# Reading a minibinder's interface with alpha-ribazole phosphatase

A tryptophan stands out on a helix of alpha-ribazole phosphatase, offering a binder both a broad aromatic face and a hydrogen-bond donor. It belongs to the site addressed here by a helical, 63-residue minibinder.

Target sequence: MEIYLVRHTETVCEKGICYGQSDVGIREPYDAVFECILNQLPQDAILYSSPLQRCTVLAKHILENTEIDFIIEDSRLKEMNFGDWELKSWDAIPQEALNPWMEDFVNVRVPNGESFVDLNDRVLDFLDNKLAREIKKPVIIVAHAGVIRSFLCKINDLPLKDAFQNKVNYGDVIKIEI

Starting binder: MKYKANDDQSDEFLDEMVEDFARLLRSGEVTLEEILRDLARNGWEQDQILWIVANAKLYRDEQ

Backbone model:
């Protein structure tokens, strides 16, 4: 099975602001970067997307410019929930909350949010229960850096603490086979 | 710290940044929080900040 992992493009969120499941938009212009992404994708595939708008704008563009008939949105593909830190400056987050998380982002939950293992669990549930079906077409997954890193940890047998060894840039297309 | 987001972002540049921060972490001259706040003030994107901080921590722990 061929899988194309696609990270959304640059957001309108100000530099240094924390966001995860907050529904921020993408920065214009994006025509050139979307064309570059499309050139790396199959014309006929099963298209999954995070429901967050920074992914669905790209997914809709893919739909409109390929032979694909519909988008399957799945909430398990959302970015990490940064809870109480959402839309705050990273510089404004209290040291007492920030430091334990920075020392162990895998297991420490953001207040009213997720840990990386929480994100990983829902991504693995998507893999096991959605992609475990016999799919005869390529699969495109439009998602976020954290989700893509979780996916790559599973595929490459990489411990979650090492997830950031994988670079995942805006607009990256990562082709894998399973 | 002198790494602005407009600098060259080649793999070699980013690897040098991570190694420099790891040395400063091991020596106790900076903390993870200080690195993160410095990057946030200097125009780095969230995922780049987390990538740099996480890798500097890994390199610190490998020694």
């Amino acid at each position: 099975m061929e899988i194309y992992l696609v990270r959304h493009t640059e957001t309108v969120c100000e530099k240094g602001i924390c966001y995860g499941q907050s529904d921020v938009g993408i920065r214009e212009p994006y025509d050139a970067v979307f064309e570059c992404i499309l050139n790396q994708l199959p014309q006929d595939a099963i298209l999954y997307s995070s429901p967050l708008q920074r992914c669905t704008v790209l997914a809709k563009h893919i739909l409109e410019n390929t032979e694909i008939d519909f988008i399957i949105e799945d909430s398990r593909l959302k970015e990490m929930n940064f809870g109480d830190w959402e839309l705050k400056s990273w510089d404004a987050i209290p040291q007492e909350a920030l430091n334990p998380w920075m020392e162990d982002f895998v297991n420490v939950r953001v207040p009213n949010g997720e840990s990386f293992v929480d994100l990983n669990d829902r991504v693995l549930d998507f893999l096991d229960n959605k992609l475990a079906r016999e799919i005869k077409k390529p699969v495109i997954i439009v998602a976020h850096a954290g989700v893509i890193r979780s996916f790559l940890c599973k595929i490459n047998d990489l411990p979650l603490k090492d997830a950031f060894q994988n670079k995942v840039n805006y607009g990256d297309v990562i082709k894998i086979e399973i | 710290m002198k790494y602005k987001a407009n600098d060259d972002q080649s793999d070699e540049f980013l690897d040098e940044m991570v190694e420099d921060f790891a040395r400063l972490l091991r020596s106790g001259e900076v903390t993870l929080e200080e690195i993160l706040r410095d990057l946030a003030r200097n125009g780095w994107e969230q995922d780049q900040i987390l990538w740099i901080v996480a890798n500097a921590k890994l390199y610190r722990d490998e020694q």

That tryptophan, W90, shares the target site with nonpolar W101, M102 and F164 and charged D91, R149 and K167. All structures and outcomes here are computed rather than measured, so real binding may differ. Each variant makes substitutions in the binder and is compared with the current lead, initially the starting design.

## Variant 1

Problem: True or false: Q46V weakens predicted binding.

Solution: True, it weakens. On the binder's third helix, Q46 hydrogen-bonds to target W90 and the backbone of target Y19. Valine still touches both, but forms neither bond and no longer reaches target C18. Losing the amide probably outweighs the contacts gained elsewhere, and the starting design stays.

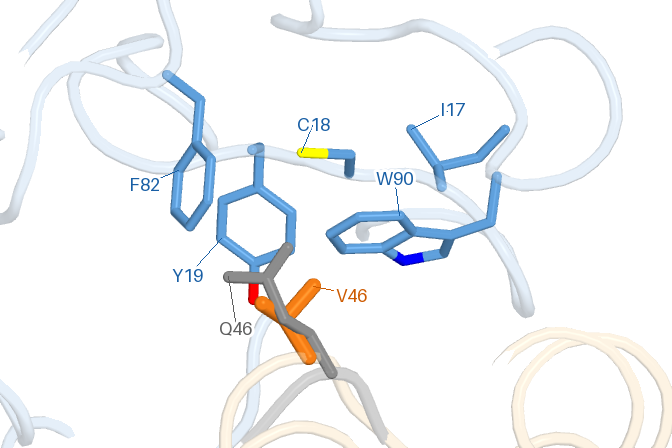
Q46V near target C18, Y19 and W90, with the old side chain gray, the new one orange and target residues blue. Throughout, dashed lines are the polar contacts of just the one model drawn; the text follows the consensus of the predictions, so the two can differ.

## Variant 2

Problem: Rate R41I as positive, negative or null for predicted affinity.

Solution: Null, most likely. R41, on the binder's second helix, forms a salt bridge with target D91, whereas isoleucine only rests against it. The bridge seems dispensable, perhaps because binder R37 also pairs with D91. The substitution is not kept.

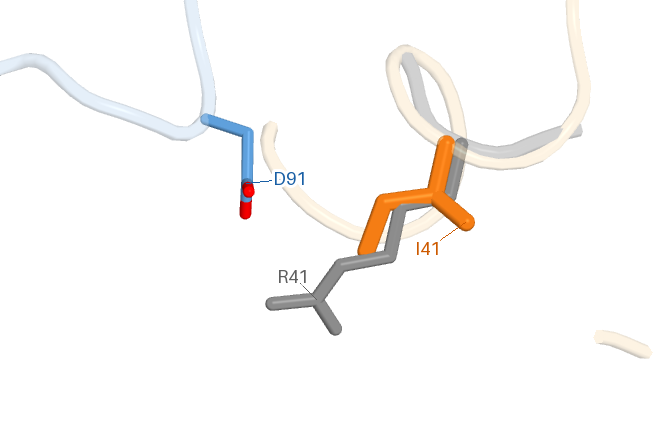
R41I beside target D91.

## Variant 3

Problem: Should the variant with R41L, Q46R, V53I and R60E be considered a downgrade from the current lead?

Solution: Yes, a large predicted downgrade. It cannot be placed reliably on the target, so its new contacts are unknown. It replaces the Q46 amide and the arginines that pair with target D91 and E103, while V53 only grazed target M102. Glutamate at 60 might repel E103, but no single cause is isolated.

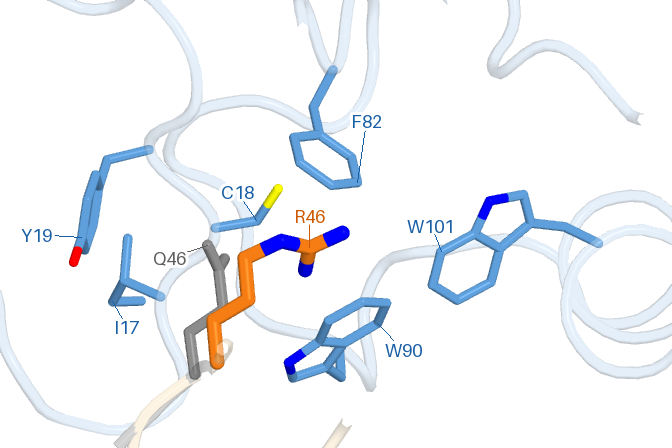
Q46R with target C18, Y19, W90 and W101.

## Variant 4

Problem: Would you expect W51Y to loosen the binder's hold?

Solution: No, the predicted hold tightens, and this becomes the current lead. Tyrosine, on the third helix, still lies against target F164 and K167, though tryptophan's hydrogen bond to the F164 backbone disappears. The salt bridge with K167 passes from binder D11 to D15, and binder A40 meets target D91. The smaller ring may let the surrounding interface settle better.

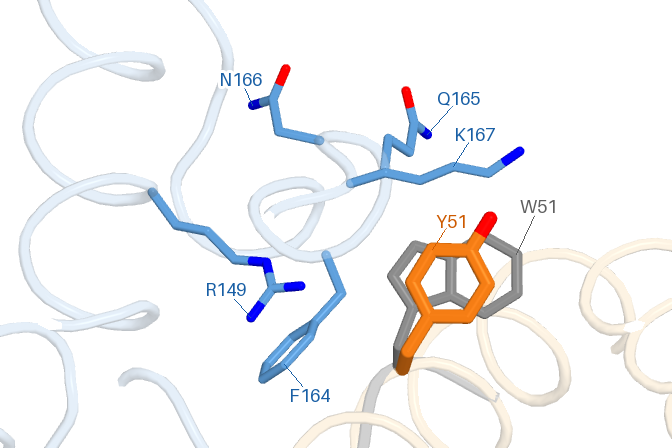
W51Y near target R149, F164 and K167.

## Variant 5

Problem: True or false: W44F makes the design a weaker binder in the model.

Solution: False; predicted binding barely shifts, and the current lead stands. This binder loop residue hydrogen-bonds to target G16 backbone to backbone, which either ring allows.

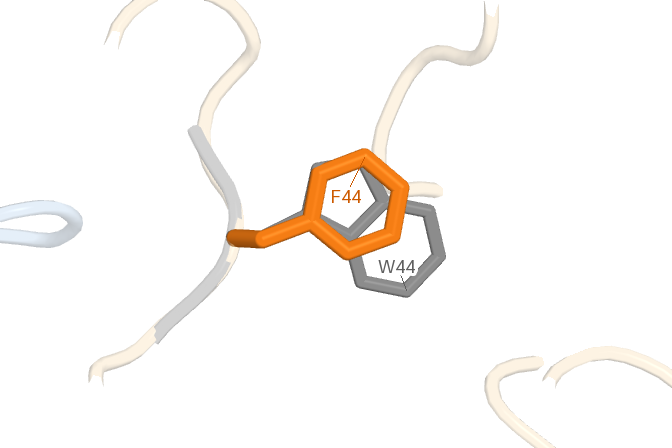
W44F, with no target residue close enough to draw.

## Variant 6

Problem: Is L32Y positive, negative or null for computed affinity?

Solution: Negative, most likely, so it is dropped. Leucine on the second helix sits against target M102, and tyrosine extends to target E103 as well. However, binder N55 and K57 lose their packing with target F164 and E103, respectively, and A40 leaves target D91. The bulkier ring may nudge neighbors out of place.

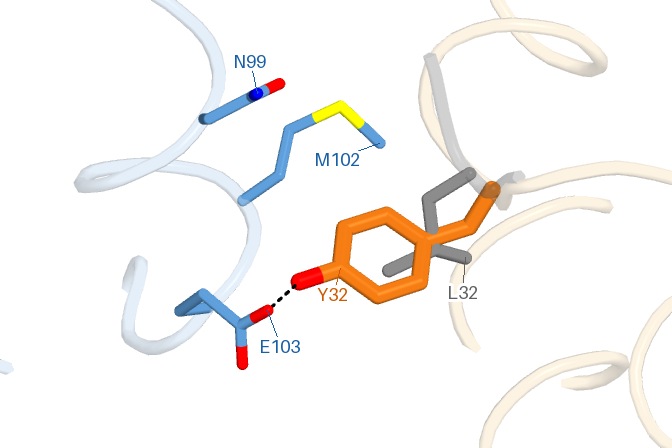
L32Y near target N99, M102 and E103.

## Variant 7

Problem: Do E45Q, Q46K, A54E and L58K together amount to a downgrade?

Solution: Yes, a steep one by prediction. Binder position 45 loses its hydrogen bond to target Y170. K46 gains a salt bridge with target E79 but gives up the bonds to Y19 and W90. E54 brings charge against target F105 and F164, while K58 pairs with target D162 but approaches like-charged K161. Any of these could contribute, and none is kept.

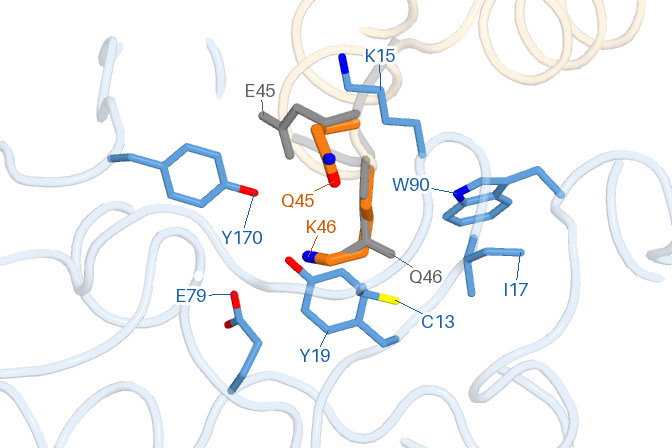
Q46K and E45Q among target K15, Y19, E79, W90 and Y170.

## Variant 8

Problem: Would you expect D7E, Y51F, L58R and Y59I to loosen the hold?

Solution: No, the modelled hold is about the same, and the current lead remains. Binder positions 7 and 59 make no lasting target contact. F51 touches target F164 and K167 as tyrosine does, suggesting that the hydroxyl is optional. R58 keeps leucine's contact with target D162 and adds Q165.

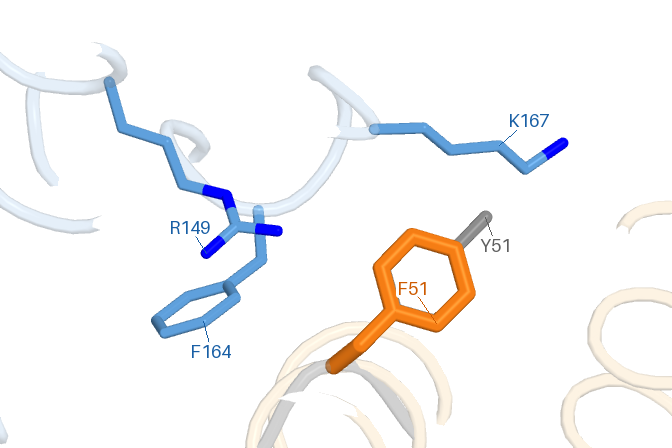
Y51F near target R149, F164 and K167.

## Variant 9

Problem: True or false: combining E33D, A40G, Q46R and L58V weakens predicted binding.

Solution: True, and by a wide margin, so all are discarded. The shorter side chains lose a hydrogen bond to target Q95 at position 33, contact with target D91 at 40, and most contact with target D162 at 58. R46 still bonds to the target's Y19 backbone and pairs with E79, but loses the W90 bond and nears positively charged R7. The blame cannot be divided among them.

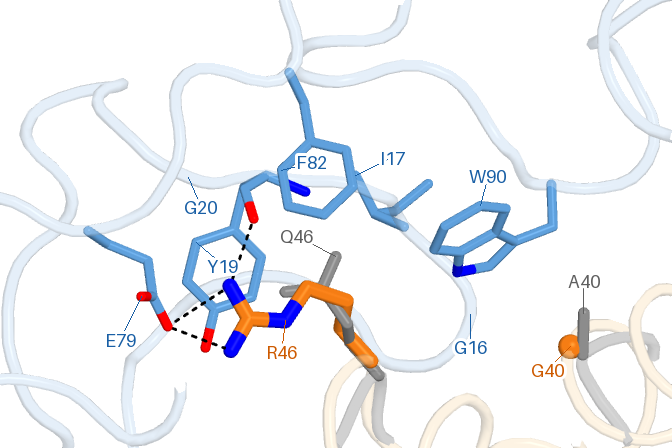
Q46R and A40G near target G16, Y19, E79 and W90.

## Variant 10

Problem: Rate D47Q as positive, negative or null for predicted affinity.

Solution: Negative, most likely. D47, on the third helix, forms salt bridges with target R7 and R149. Glutamine hydrogen-bonds to R149 and touches R7 and A145, but a neutral amide probably serves these arginines less well than a carboxylate. Aspartate stays.

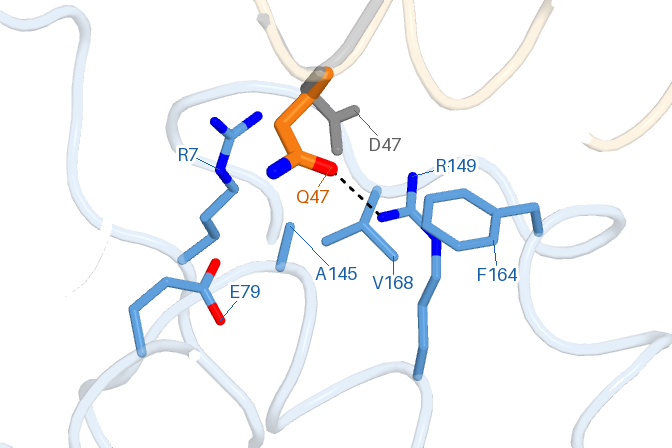
D47Q among target R7, A145 and R149.

## Variant 11

Problem: Is the variant with N6P, W44F, A54F and L58R a step down from the current lead?

Solution: No, it is a predicted upgrade and becomes the current lead with all its substitutions. On the third helix, A54 touched only target F164, whereas phenylalanine also reaches W101, M102 and F105. R58 adds target Q165, F44 keeps its backbone bond, and P6 stays clear of the target. Binder E33 loses its bond to target Q95.

Filling the nonpolar patch with F54 is the likeliest explanation, since W44F was neutral alone and L58R appeared in a neutral combination. No variant tests A54F by itself, however.

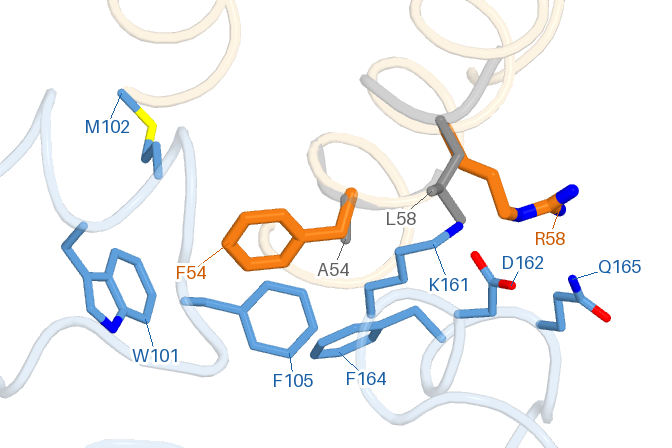
A54F and L58R near target W101, M102, F105, D162, F164 and Q165.

## Variant 12

Problem: Would you expect D11K to loosen the binder's grip?

Solution: No, the predicted grip is essentially unchanged. D11, on the first helix, touches target K167 and hydrogen-bonds to target N169. Lysine keeps only the K167 contact, and binder Y51 slips off target F164. These losses do not explain why the charge reversal is tolerated. It is not adopted.

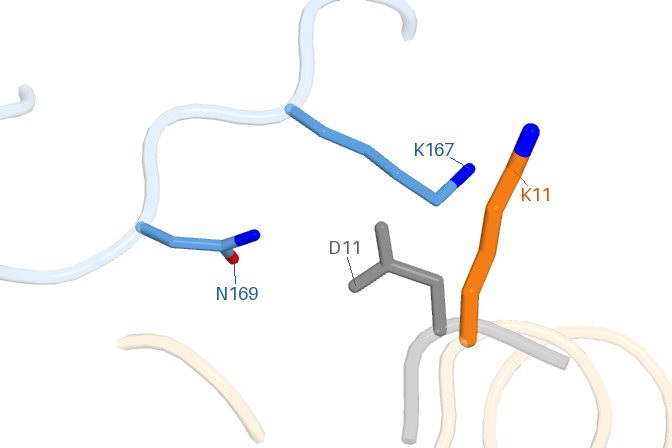
D11K beside target K167 and N169.

## Variant 13

Problem: True or false: I52V lowers computed affinity.

Solution: False; it hardly moves, and I52 stays. Neither side chain at this third-helix position consistently meets the target, so losing a methyl group apparently costs little.

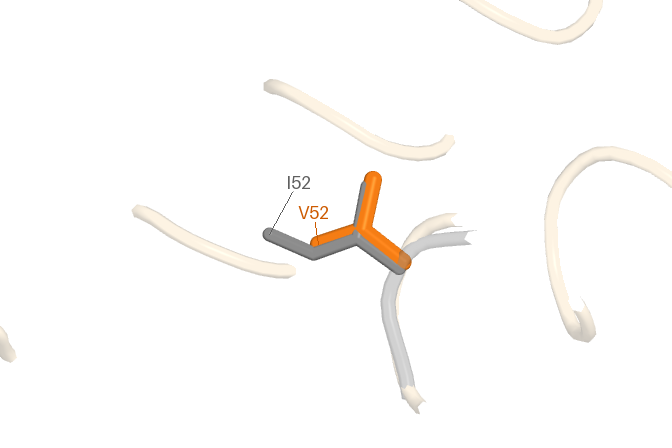
I52V, with no target residue near enough to show.

## Variant 14

Problem: Is M17V positive, negative or null for predicted affinity?

Solution: Null, most likely. Neither methionine nor valine holds a target contact from this spot on the binder's first helix, which probably explains the indifference. The current lead stands.

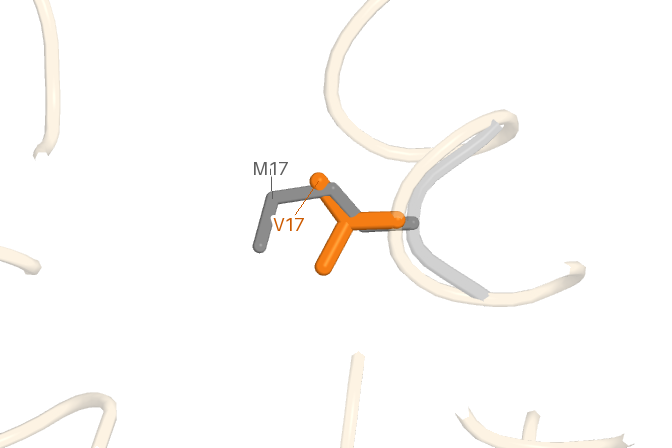
M17V, with no target residue within drawing range.

## Variant 15

Problem: Should Q9V, L36R, L50M and F54L together count as a downgrade?

Solution: Yes, a severe predicted downgrade, and none is kept. L36 lay against target W90, L98 and M102; arginine retains L98 but trades the other packing for hydrogen bonds to Q95 and the W90 backbone. M50 exchanges target W90 for M102, L54 no longer reaches target W101 or M102, and V9 just brushes target N169. Thinner nonpolar packing is a plausible shared cause.

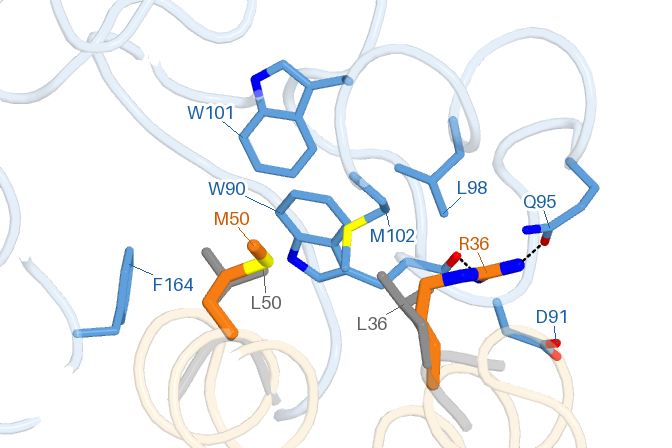
L50M and L36R among target W90, Q95, L98, W101, M102 and F164.

## Variant 16

Problem: Would you expect R37K to loosen the hold?

Solution: No, the computed hold is much the same, and R37 stays. Lysine, on the second helix, still touches target D91 and bonds to the backbone of target I93, but lacks arginine's salt bridge and backbone bond with D91. Binder R41 may cover that charge, mirroring the R41I result.

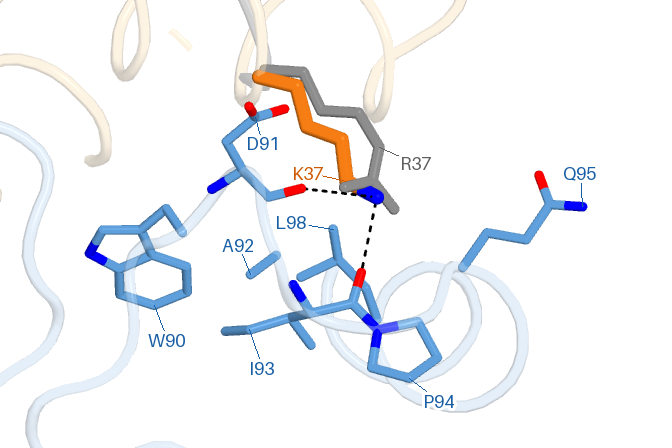
R37K near target D91 and I93.

## Variant 17

Problem: True or false: R37Y, F44Q, I49V and L50I together weaken predicted binding.

Solution: True, greatly, so the current lead stays. Y37 gains contact with target W90 and L98 but loses the D91 salt bridge. I50 no longer reaches target W101, V49 loses a faint touch on the target, and Q44 keeps the backbone bond. Binder Q46 also loses its hydrogen bond to target W90. Since R37K tolerates losing the bridge, disturbed packing around W90 seems likelier, though no substitution is isolated.

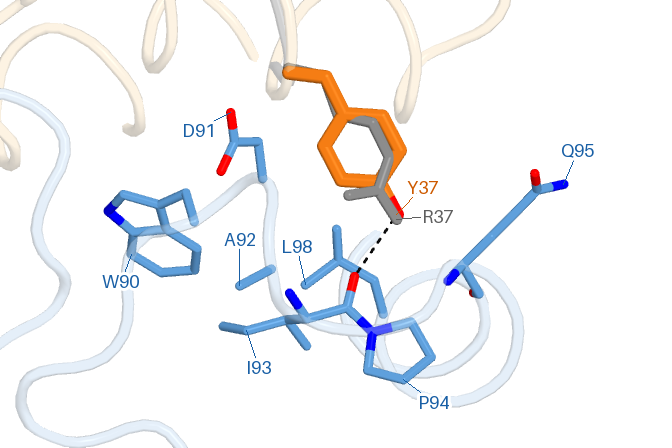
R37Y near target W90, D91, I93, Q95 and L98.

## What the target asks of a binder

The best design overall is variant 11, which carries N6P, W44F, W51Y, A54F and L58R. It is predicted to bind better than the start, with a confidently modelled interface.

Final binder: MKYKAPDDQSDEFLDEMVEDFARLLRSGEVTLEEILRDLARNGFEQDQILYIVFNAKRYRDEQ

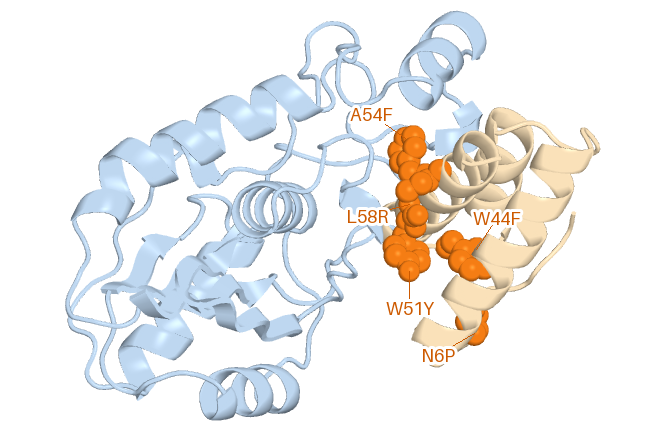
The final complex, with the target pale blue, the binder pale orange and side chains that differ from the start as orange spheres.

The predictions favor a nonpolar center: binder L32, L36, L50 and probably F54, covering target W90, L98, W101, M102, F105 and F164. At binder position 51, they prefer tyrosine to tryptophan against target F164 and K167, and phenylalanine appears acceptable.

Among polar contacts, they favor Q46, whose amide bonds to target W90 and the Y19 backbone, and negatively charged D47 facing target R149. Binder R37 and R41 complement target D91, though either salt bridge seems expendable alone. Positions 11, 17, 44 and 52 tolerate the single substitutions tried.

The predictions argue against tyrosine at 32, valine at 46 and a neutral amide at 47. More tentatively, because the evidence comes from combined substitutions, they discourage positive charge at 36 or 46, negative charge at 54, and replacing L50.